The target was a bacterial acyltransferase, or possibly one domain of it. The site addressed by the binder, an 83-residue helical minibinder, consisted mainly of β-strands, together with adjoining loops and the edge of a helix. All structures and binding outcomes described here were computed, and none was measured.

Target sequence: MADDNQSLTTTTLDGVDDSRRAVLDLLGGMRRTLYLYTPLLRPELYNDTGVLSTLRTCVINRPKVRLQLVLPPARDWRNGCPGLVRLGERLTSALILRTPNRHELPDRPELGQAFMIADERALLRFSDPRHLTGVYEPQPSGRMKELLELFHEVWNRSQADPDLRWLGV

Starting binder sequence: SFLEELKDRGEFGKIQAPYAEAAGEEAERKHPEVFRDFLAGRYSPDYSPEVRSDLYYYAFRMYRAYLRKEGYSEEEIARELAA

A model of the two together, with the target as the first chain:
Amino acid sequence: MADDNQSLTTTTLDGVDDSRRAVLDLLGGMRRTLYLYTPLLRPELYNDTGVLSTLRTCVINRPKVRLQLVLPPARDWRNGCPGLVRLGERLTSALILRTPNRHELPDRPELGQAFMIADERALLRFSDPRHLTGVYEPQPSGRMKELLELFHEVWNRSQADPDLRWLGV
Amino acid sequence: SFLEELKDRGEFGKIQAPYAEAAGEEAERKHPEVFRDFLAGRYSPDYSPEVRSDLYYYAFRMYRAYLRKEGYSEEEIARELAA
């Protein structure tokens, strides 16, 4: 009998519980890269202890893993997401956080959404990041090429966040 | 674009389900004139981000509930909403 209890199929997401399960599934299969863009950092997802612990374990168990996160300005979220701040402080070589240079961003509607891509294969996209509604596609999506290109464009027009300087180092 | 896609498909007026009704009641309470225009097929690109988010939330739940009532599988629904 095939082991099917560790993977989700393509599914809709509505709210925190759906989103946590999908993020944990995405991270469980991740071996090389995570690209993550979000204009809004809901602490219930991005500062969840299970999510952050899993992300840490991915880096520890897979030393070549690289995580690239484009986030809103840290002054808007760092007080609500102290676990994420601390994880960034500890994993500086594998986990790179940037904030977009807003005047250089393309005028694309997808930048009002949130998305994360694991291994250029799995896509989790929130069409509405405020309500955490969207779709998880654990196998390559038809939107994959477009979103990979958009992520790299935004990444190249983003910079280290001055409000995340690691003073405790 | 998701809302505009639903409008273009002509499906707004056919969708009713318990979850869609709950989301619709909240949207109507928060944005009564905007919600009325939305149901009449009038959508403005000038809506604030909060209003647009609430309409996307309502439309997402409404369309998903409709597809469930029509017998689509969860995977089929997810692929439709991902497009």

In the starting model, the binder's fifth helix ran from target D128 and H131 across T133 to T12 and D14. Its sixth helix lay against target T10 to T12 and reached R125 and V135. Each candidate was made by editing the best design so far and was compared with it.

## Candidate 1

The F60T, A78F variant was predicted to perform far worse than the starting design. Binder F60 had rested on target T12, T133 and G134, and A78 against target T10 to T12. No reliable pose emerged. Threonine may have left a hollow, or phenylalanine may have crowded a close fit.

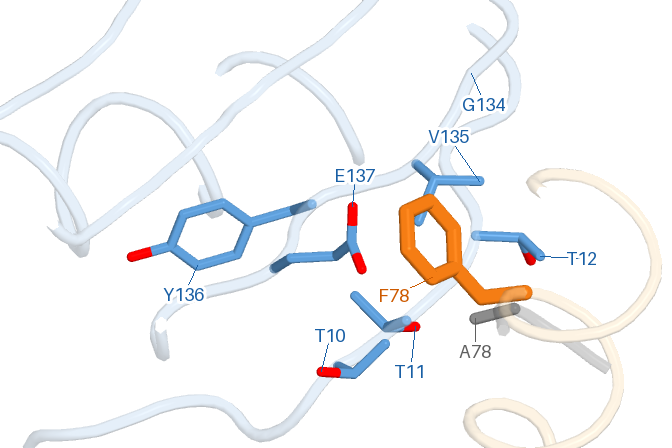
A78F is overlaid on the earlier pose near target T10 to T12 and V135, with the old side chain gray, the new one orange and target residues blue. The close-ups each come from a single predicted structure, whose polar contacts are dashed; the text counts only contacts that most of the models share.

## Candidate 2

Given R64K and A78R, the model expected greatly diminished binding. Binder R64 had hydrogen-bonded to target T12 and formed a salt bridge with target D14. The variant could not be placed with confidence. Lysine offers fewer hydrogen-bonding directions than arginine, and position 78 again received a bulky residue, so either edit could have been responsible.

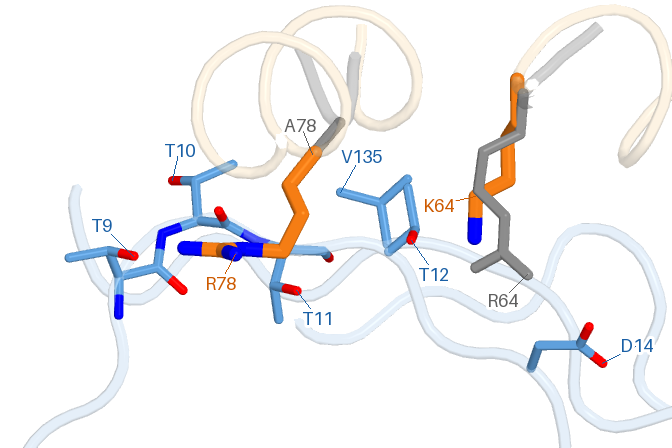
A78R and R64K are overlaid on the earlier pose beside target T10 to T12, D14 and V135.

## Candidate 3

For Y57R, the predicted affinity was an improvement over the starting design. The binder's tyrosine had lain against target H131 and T133. Arginine kept that contact and added a hydrogen bond to H131 and a salt bridge to target D14, although binder S53 lost its own bond to H131. Added positive charge beside the aspartate probably explained the gain, and the edit was carried forward.

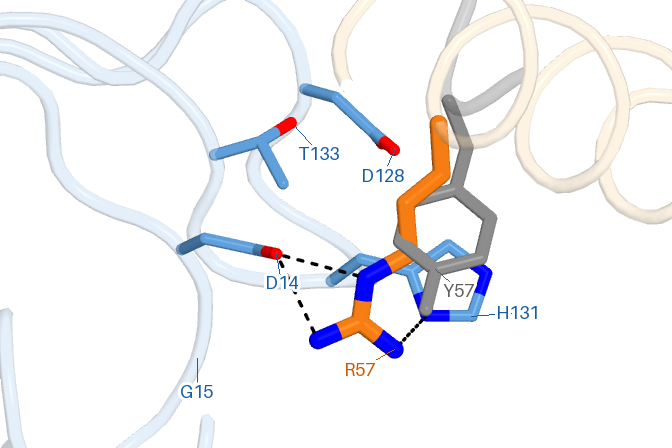
Y57R is shown with target D14, D128, H131 and T133.

## Candidate 4

Within the binder, D8E left the computed affinity essentially unaltered. Neither residue at this first-helix position made lasting contact with the target, and the charge was conserved. The edit was not kept.

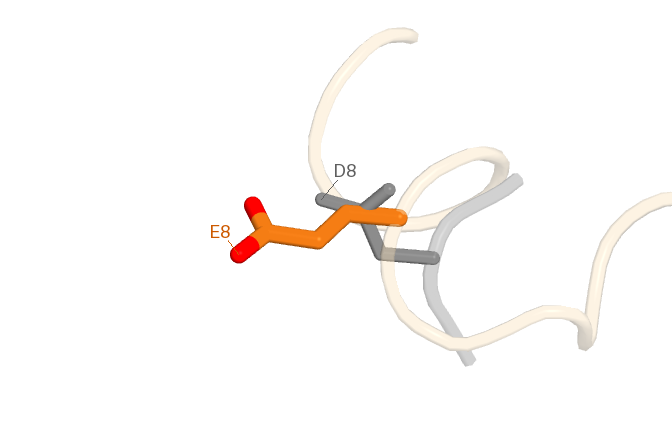
D8E is shown with no target residue close enough to draw.

## Candidate 5

With R61K and A82L in place, the target was predicted to be engaged far less well than by the best design so far. Binder K61 still touched target D14 but lost the arginine's salt bridge. Binder L82 kept the backbone hydrogen bond to target R125 and the contact with V135, and also leaned on R125. The lost charge pairing or the extra bulk could have been at fault.

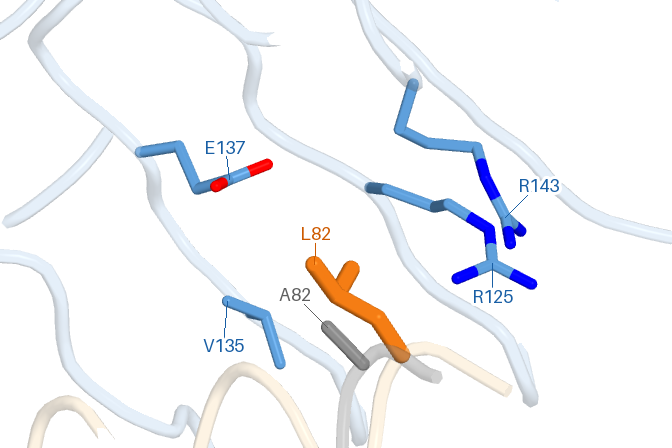
A82L is shown with target R125, V135, E137 and R143.

## Candidate 6

The F60L, E74D variant performed far worse in the model and yielded no dependable pose. Binder F60 had rested on target T12, whereas E74 only grazed target T10 and T12. Loss of the broad aromatic ring seemed the likelier cause, although it was not isolated.

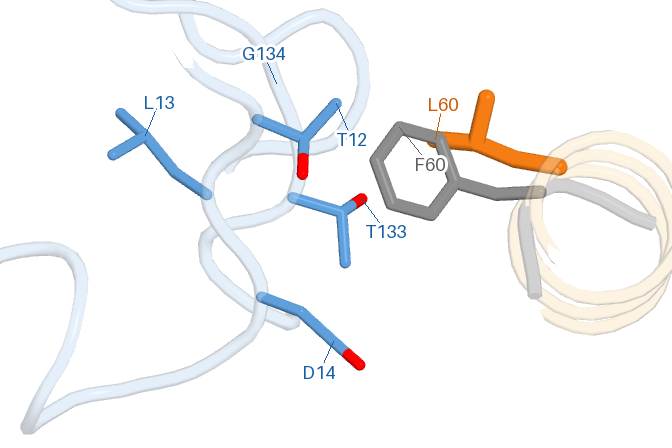
F60L is overlaid on the earlier pose near target T12, D14, T133 and G134.

## Candidate 7

Given R57N and E74D, much weaker binding was expected. Binder N57 still touched target H131 but gave up the hydrogen bond to it, the contact with T133 and the salt bridge to D14. Binder D74 stayed peripheral. Asparagine was probably too short, as well as uncharged, to replace arginine.

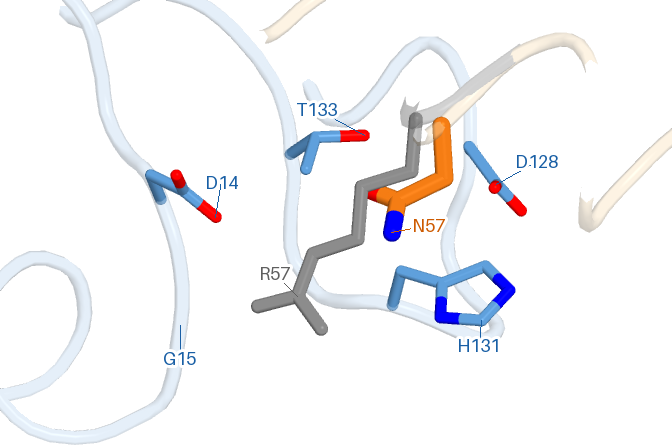
R57N is shown with target D14, H131 and T133.

## Candidate 8

For D54R with E75D, the predicted affinity declined. Binder D54 had hydrogen-bonded to target H131, which arginine merely brushed. Binder D75 exchanged the glutamate's packing against target T10 for a hydrogen bond to its backbone. The new bond apparently did not make up for the losses.

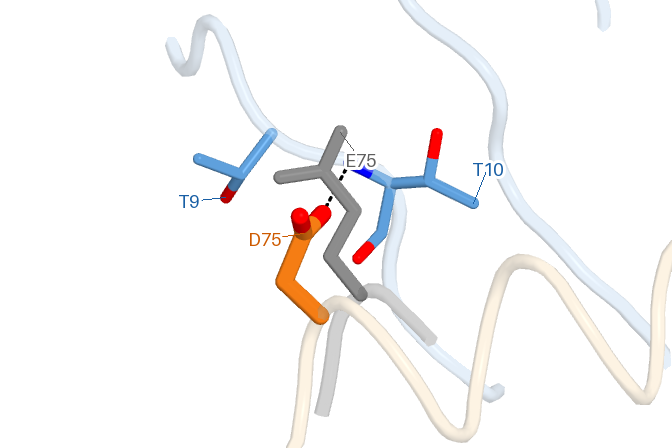
E75D is shown with target T9 and T10.

## Candidate 9

The Y56P edit sharply decreased the computed affinity. Binder Y56 had lain against target S127 and D128, while proline scarcely reached D128 and R130. Binder S53 also lost its hold on those two target residues. Proline lacks a backbone NH, so it probably disturbed the fifth helix besides removing the ring.

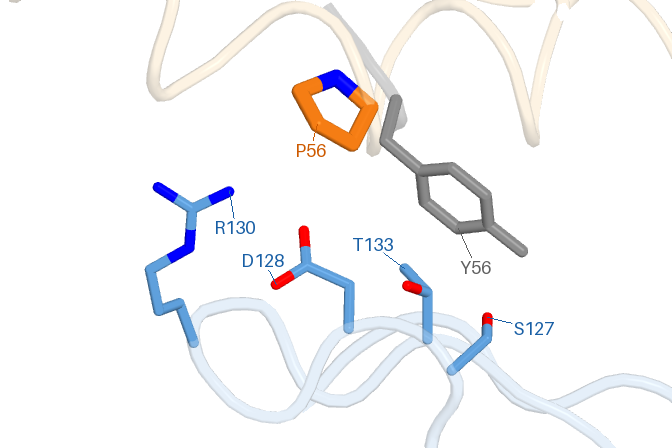
Y56P is shown with target S127, D128, R130 and T133.

## Candidate 10

With E50S and E74R, the modelled binder engaged the target less well. Binder position 50 lost a faint contact with target R130, and position 74 remained marginal near target T10. These contacts did little to explain the decline, though removing an acid near R130 may have contributed.

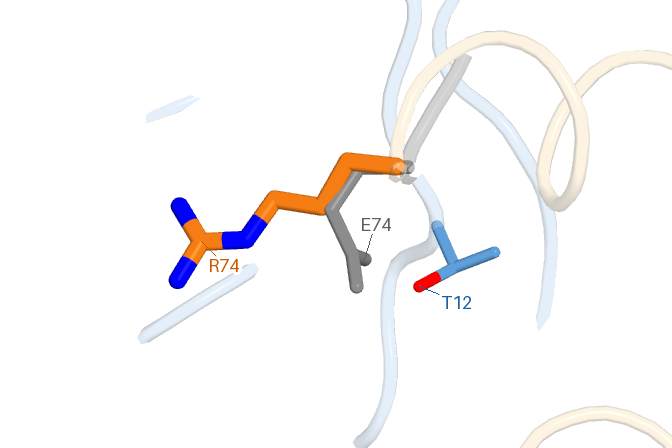
E74R is shown with target T12.

## Candidate 11

The A20D, E80R variant was predicted to perform better than the best design so far, and both edits were retained. Neither binder position, 20 in a loop or 80 in the sixth helix, touched the target steadily before or after. The contacts therefore offered no explanation.

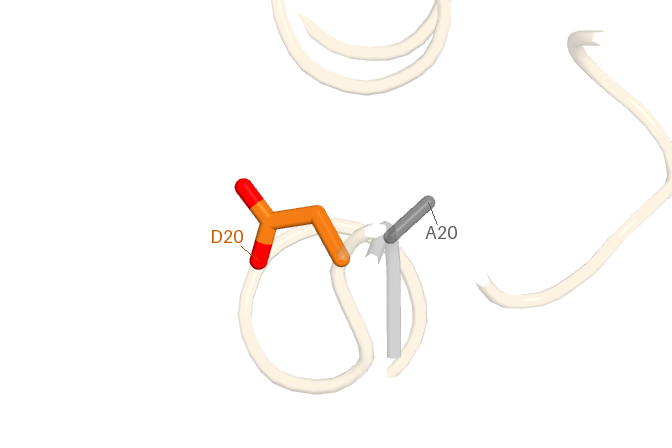
A20D is shown with no target residue within drawing range.

## Candidate 12

Given R57Y and R64K, the model expected diminished binding. Binder Y57 hydrogen-bonded to target D14, and K64 kept the hydrogen bond to target T12. However, both positions lost their salt bridges to D14, as did the unedited binder R61. A neutral hydrogen bond seemed a poor substitute for charge pairing.

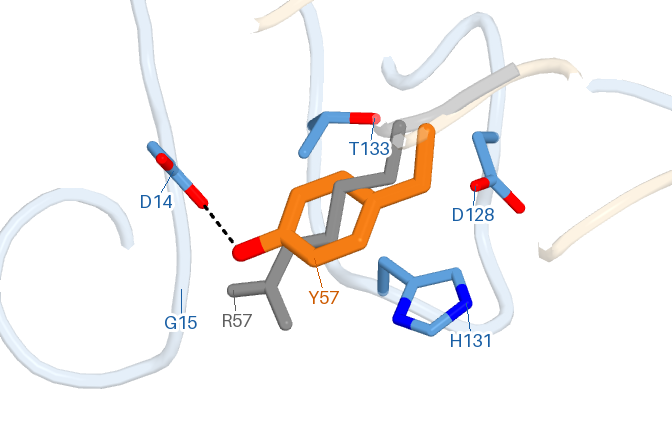
R57Y is shown with target D14, H131 and T133.

## Candidate 13

For D54N with A82E, the predicted affinity fell steeply. Binder N54 preserved the hydrogen bond to target H131. Binder E82 traded its backbone bond to target R125 for salt bridges with R125 and R143, while binder A78 lost contact with target T12. The larger residue may have shifted the sixth helix, or the charge at position 54 may have mattered.

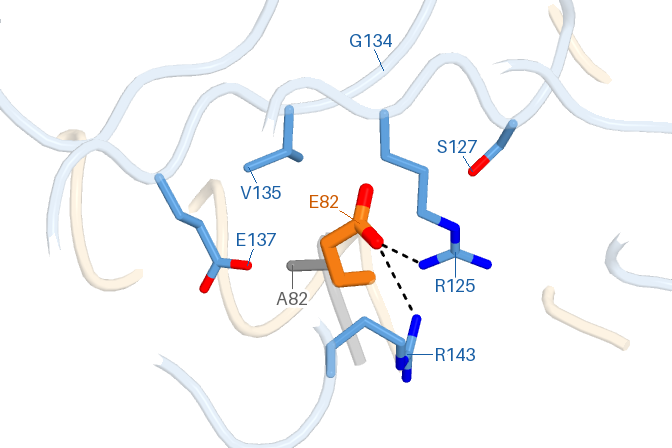
A82E is shown with target R125, V135 and R143.

## Candidate 14

Together, E25R and A27L increased the computed affinity, and both were carried forward. These positions in the binder's third helix made no steady target contact in either form. Binder Y56 and F60 gained contact with target T133 as R57 lost it, which suggested an indirect adjustment but did not establish a cause.

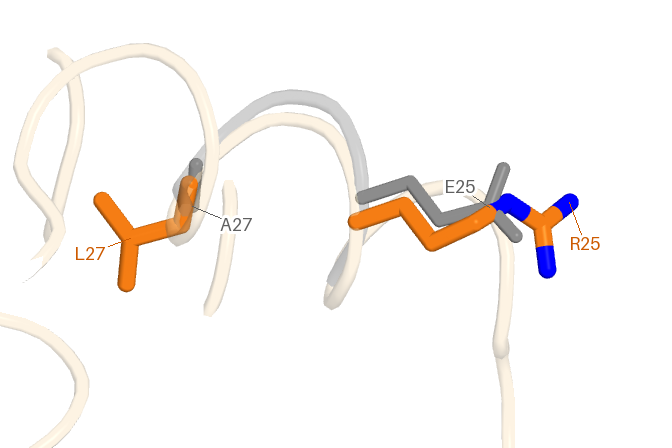
E25R and A27L are shown with no target residue near enough to draw.

## Candidate 15

With R61K and A82Y, predicted engagement of the target was far poorer. Binder K61 kept the salt bridge to target D14 this time, and Y82 spread over target R125, V135, E137 and R143. Yet binder R64 lost its bridge to D14, and R57 its hydrogen bond to target H131. Extra contact at the edge may have come at the expense of the centre.

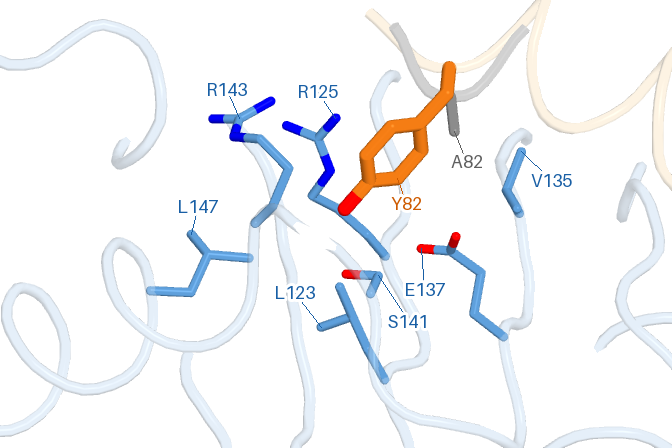
A82Y is shown with target R125, V135, E137 and R143.

## Candidate 16

The R64Q variant was predicted to perform far worse than the best design so far. The binder's glutamine retained the hydrogen bond to target T12 but lost both the packing against it and the salt bridge to target D14. As the sole edit, it implied that this position needed length and positive charge as well as hydrogen bonding.

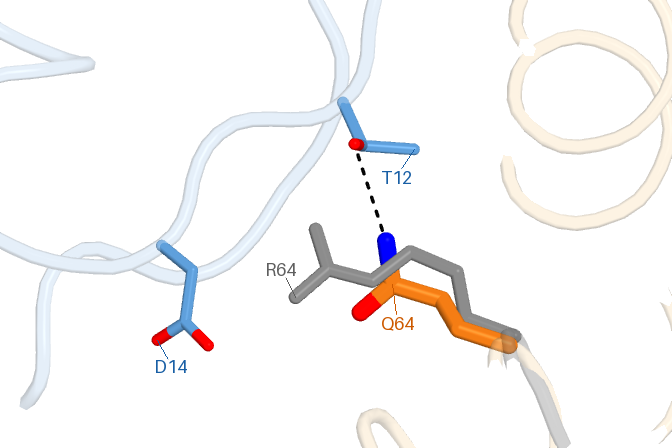
R64Q is shown with target T12 and D14.

## Candidate 17

Given R57Y alone, the model expected greatly diminished binding. The binder's tyrosine lay against target H131 and T133 without the arginine's hydrogen bond to H131 or salt bridge to target D14. Binder R61 also lost its bridge to D14. This reversal supported the charge-based reading of candidate 3.

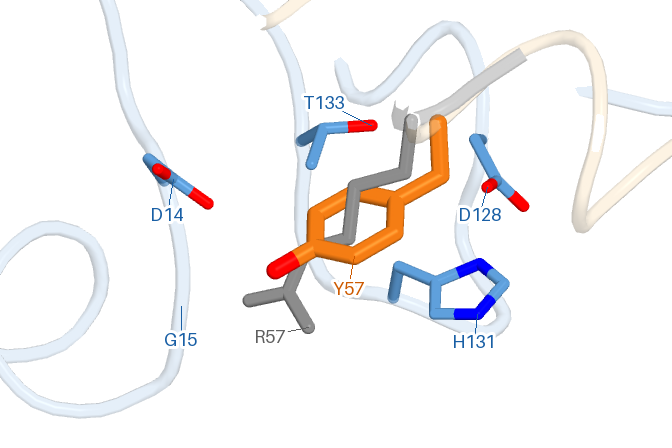
R57Y is shown with target D14, D128, H131 and T133.

## The resulting design

The best design overall was candidate 14, carrying A20D, E25R, A27L, Y57R and E80R. It was predicted to bind far better than the starting design, with a confidently modelled interface.

Final binder sequence: SFLEELKDRGEFGKIQAPYDEAAGRELERKHPEVFRDFLAGRYSPDYSPEVRSDLYRYAFRMYRAYLRKEGYSEEEIARRLAA

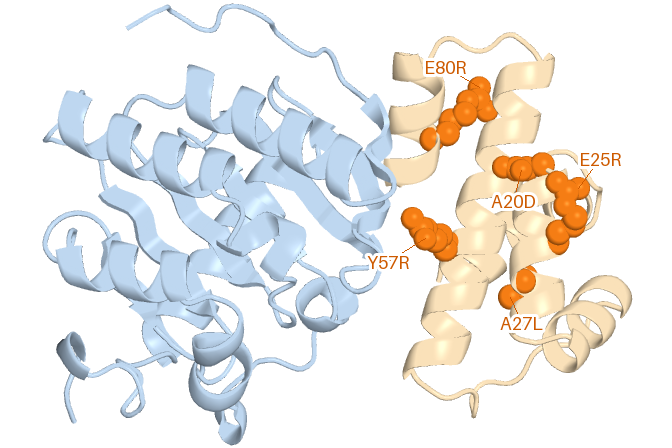
The final complex is shown with the target pale blue, the binder pale orange and the side chains that differ from the start as orange spheres.

The predictions favored arginines at binder positions 57, 61 and 64 around target D14, with R57 also bonding to target H131 and R64 to target T12. The evidence was firmest at 57 and 64, where single edits were made. They also favored aromatic rings at binder 56 and 60, over target S127, D128, T133 and T12, and alanines at 78 and 82, where the sixth helix met the target's strands. Binder S53 and D54 supplied short polar partners for target D128 and H131, and E75 rested on target T10.

The predictions argued against neutral replacements for the arginines and against proline at position 56. Lysine at 61 or 64, loss of the ring at 60, bulk at 78 or 82 and removal of the acids at 50, 54 or 74 likewise appeared only in poorer candidates, although always alongside another edit. Changes away from the interface could improve predicted binding, for reasons the contacts did not reveal.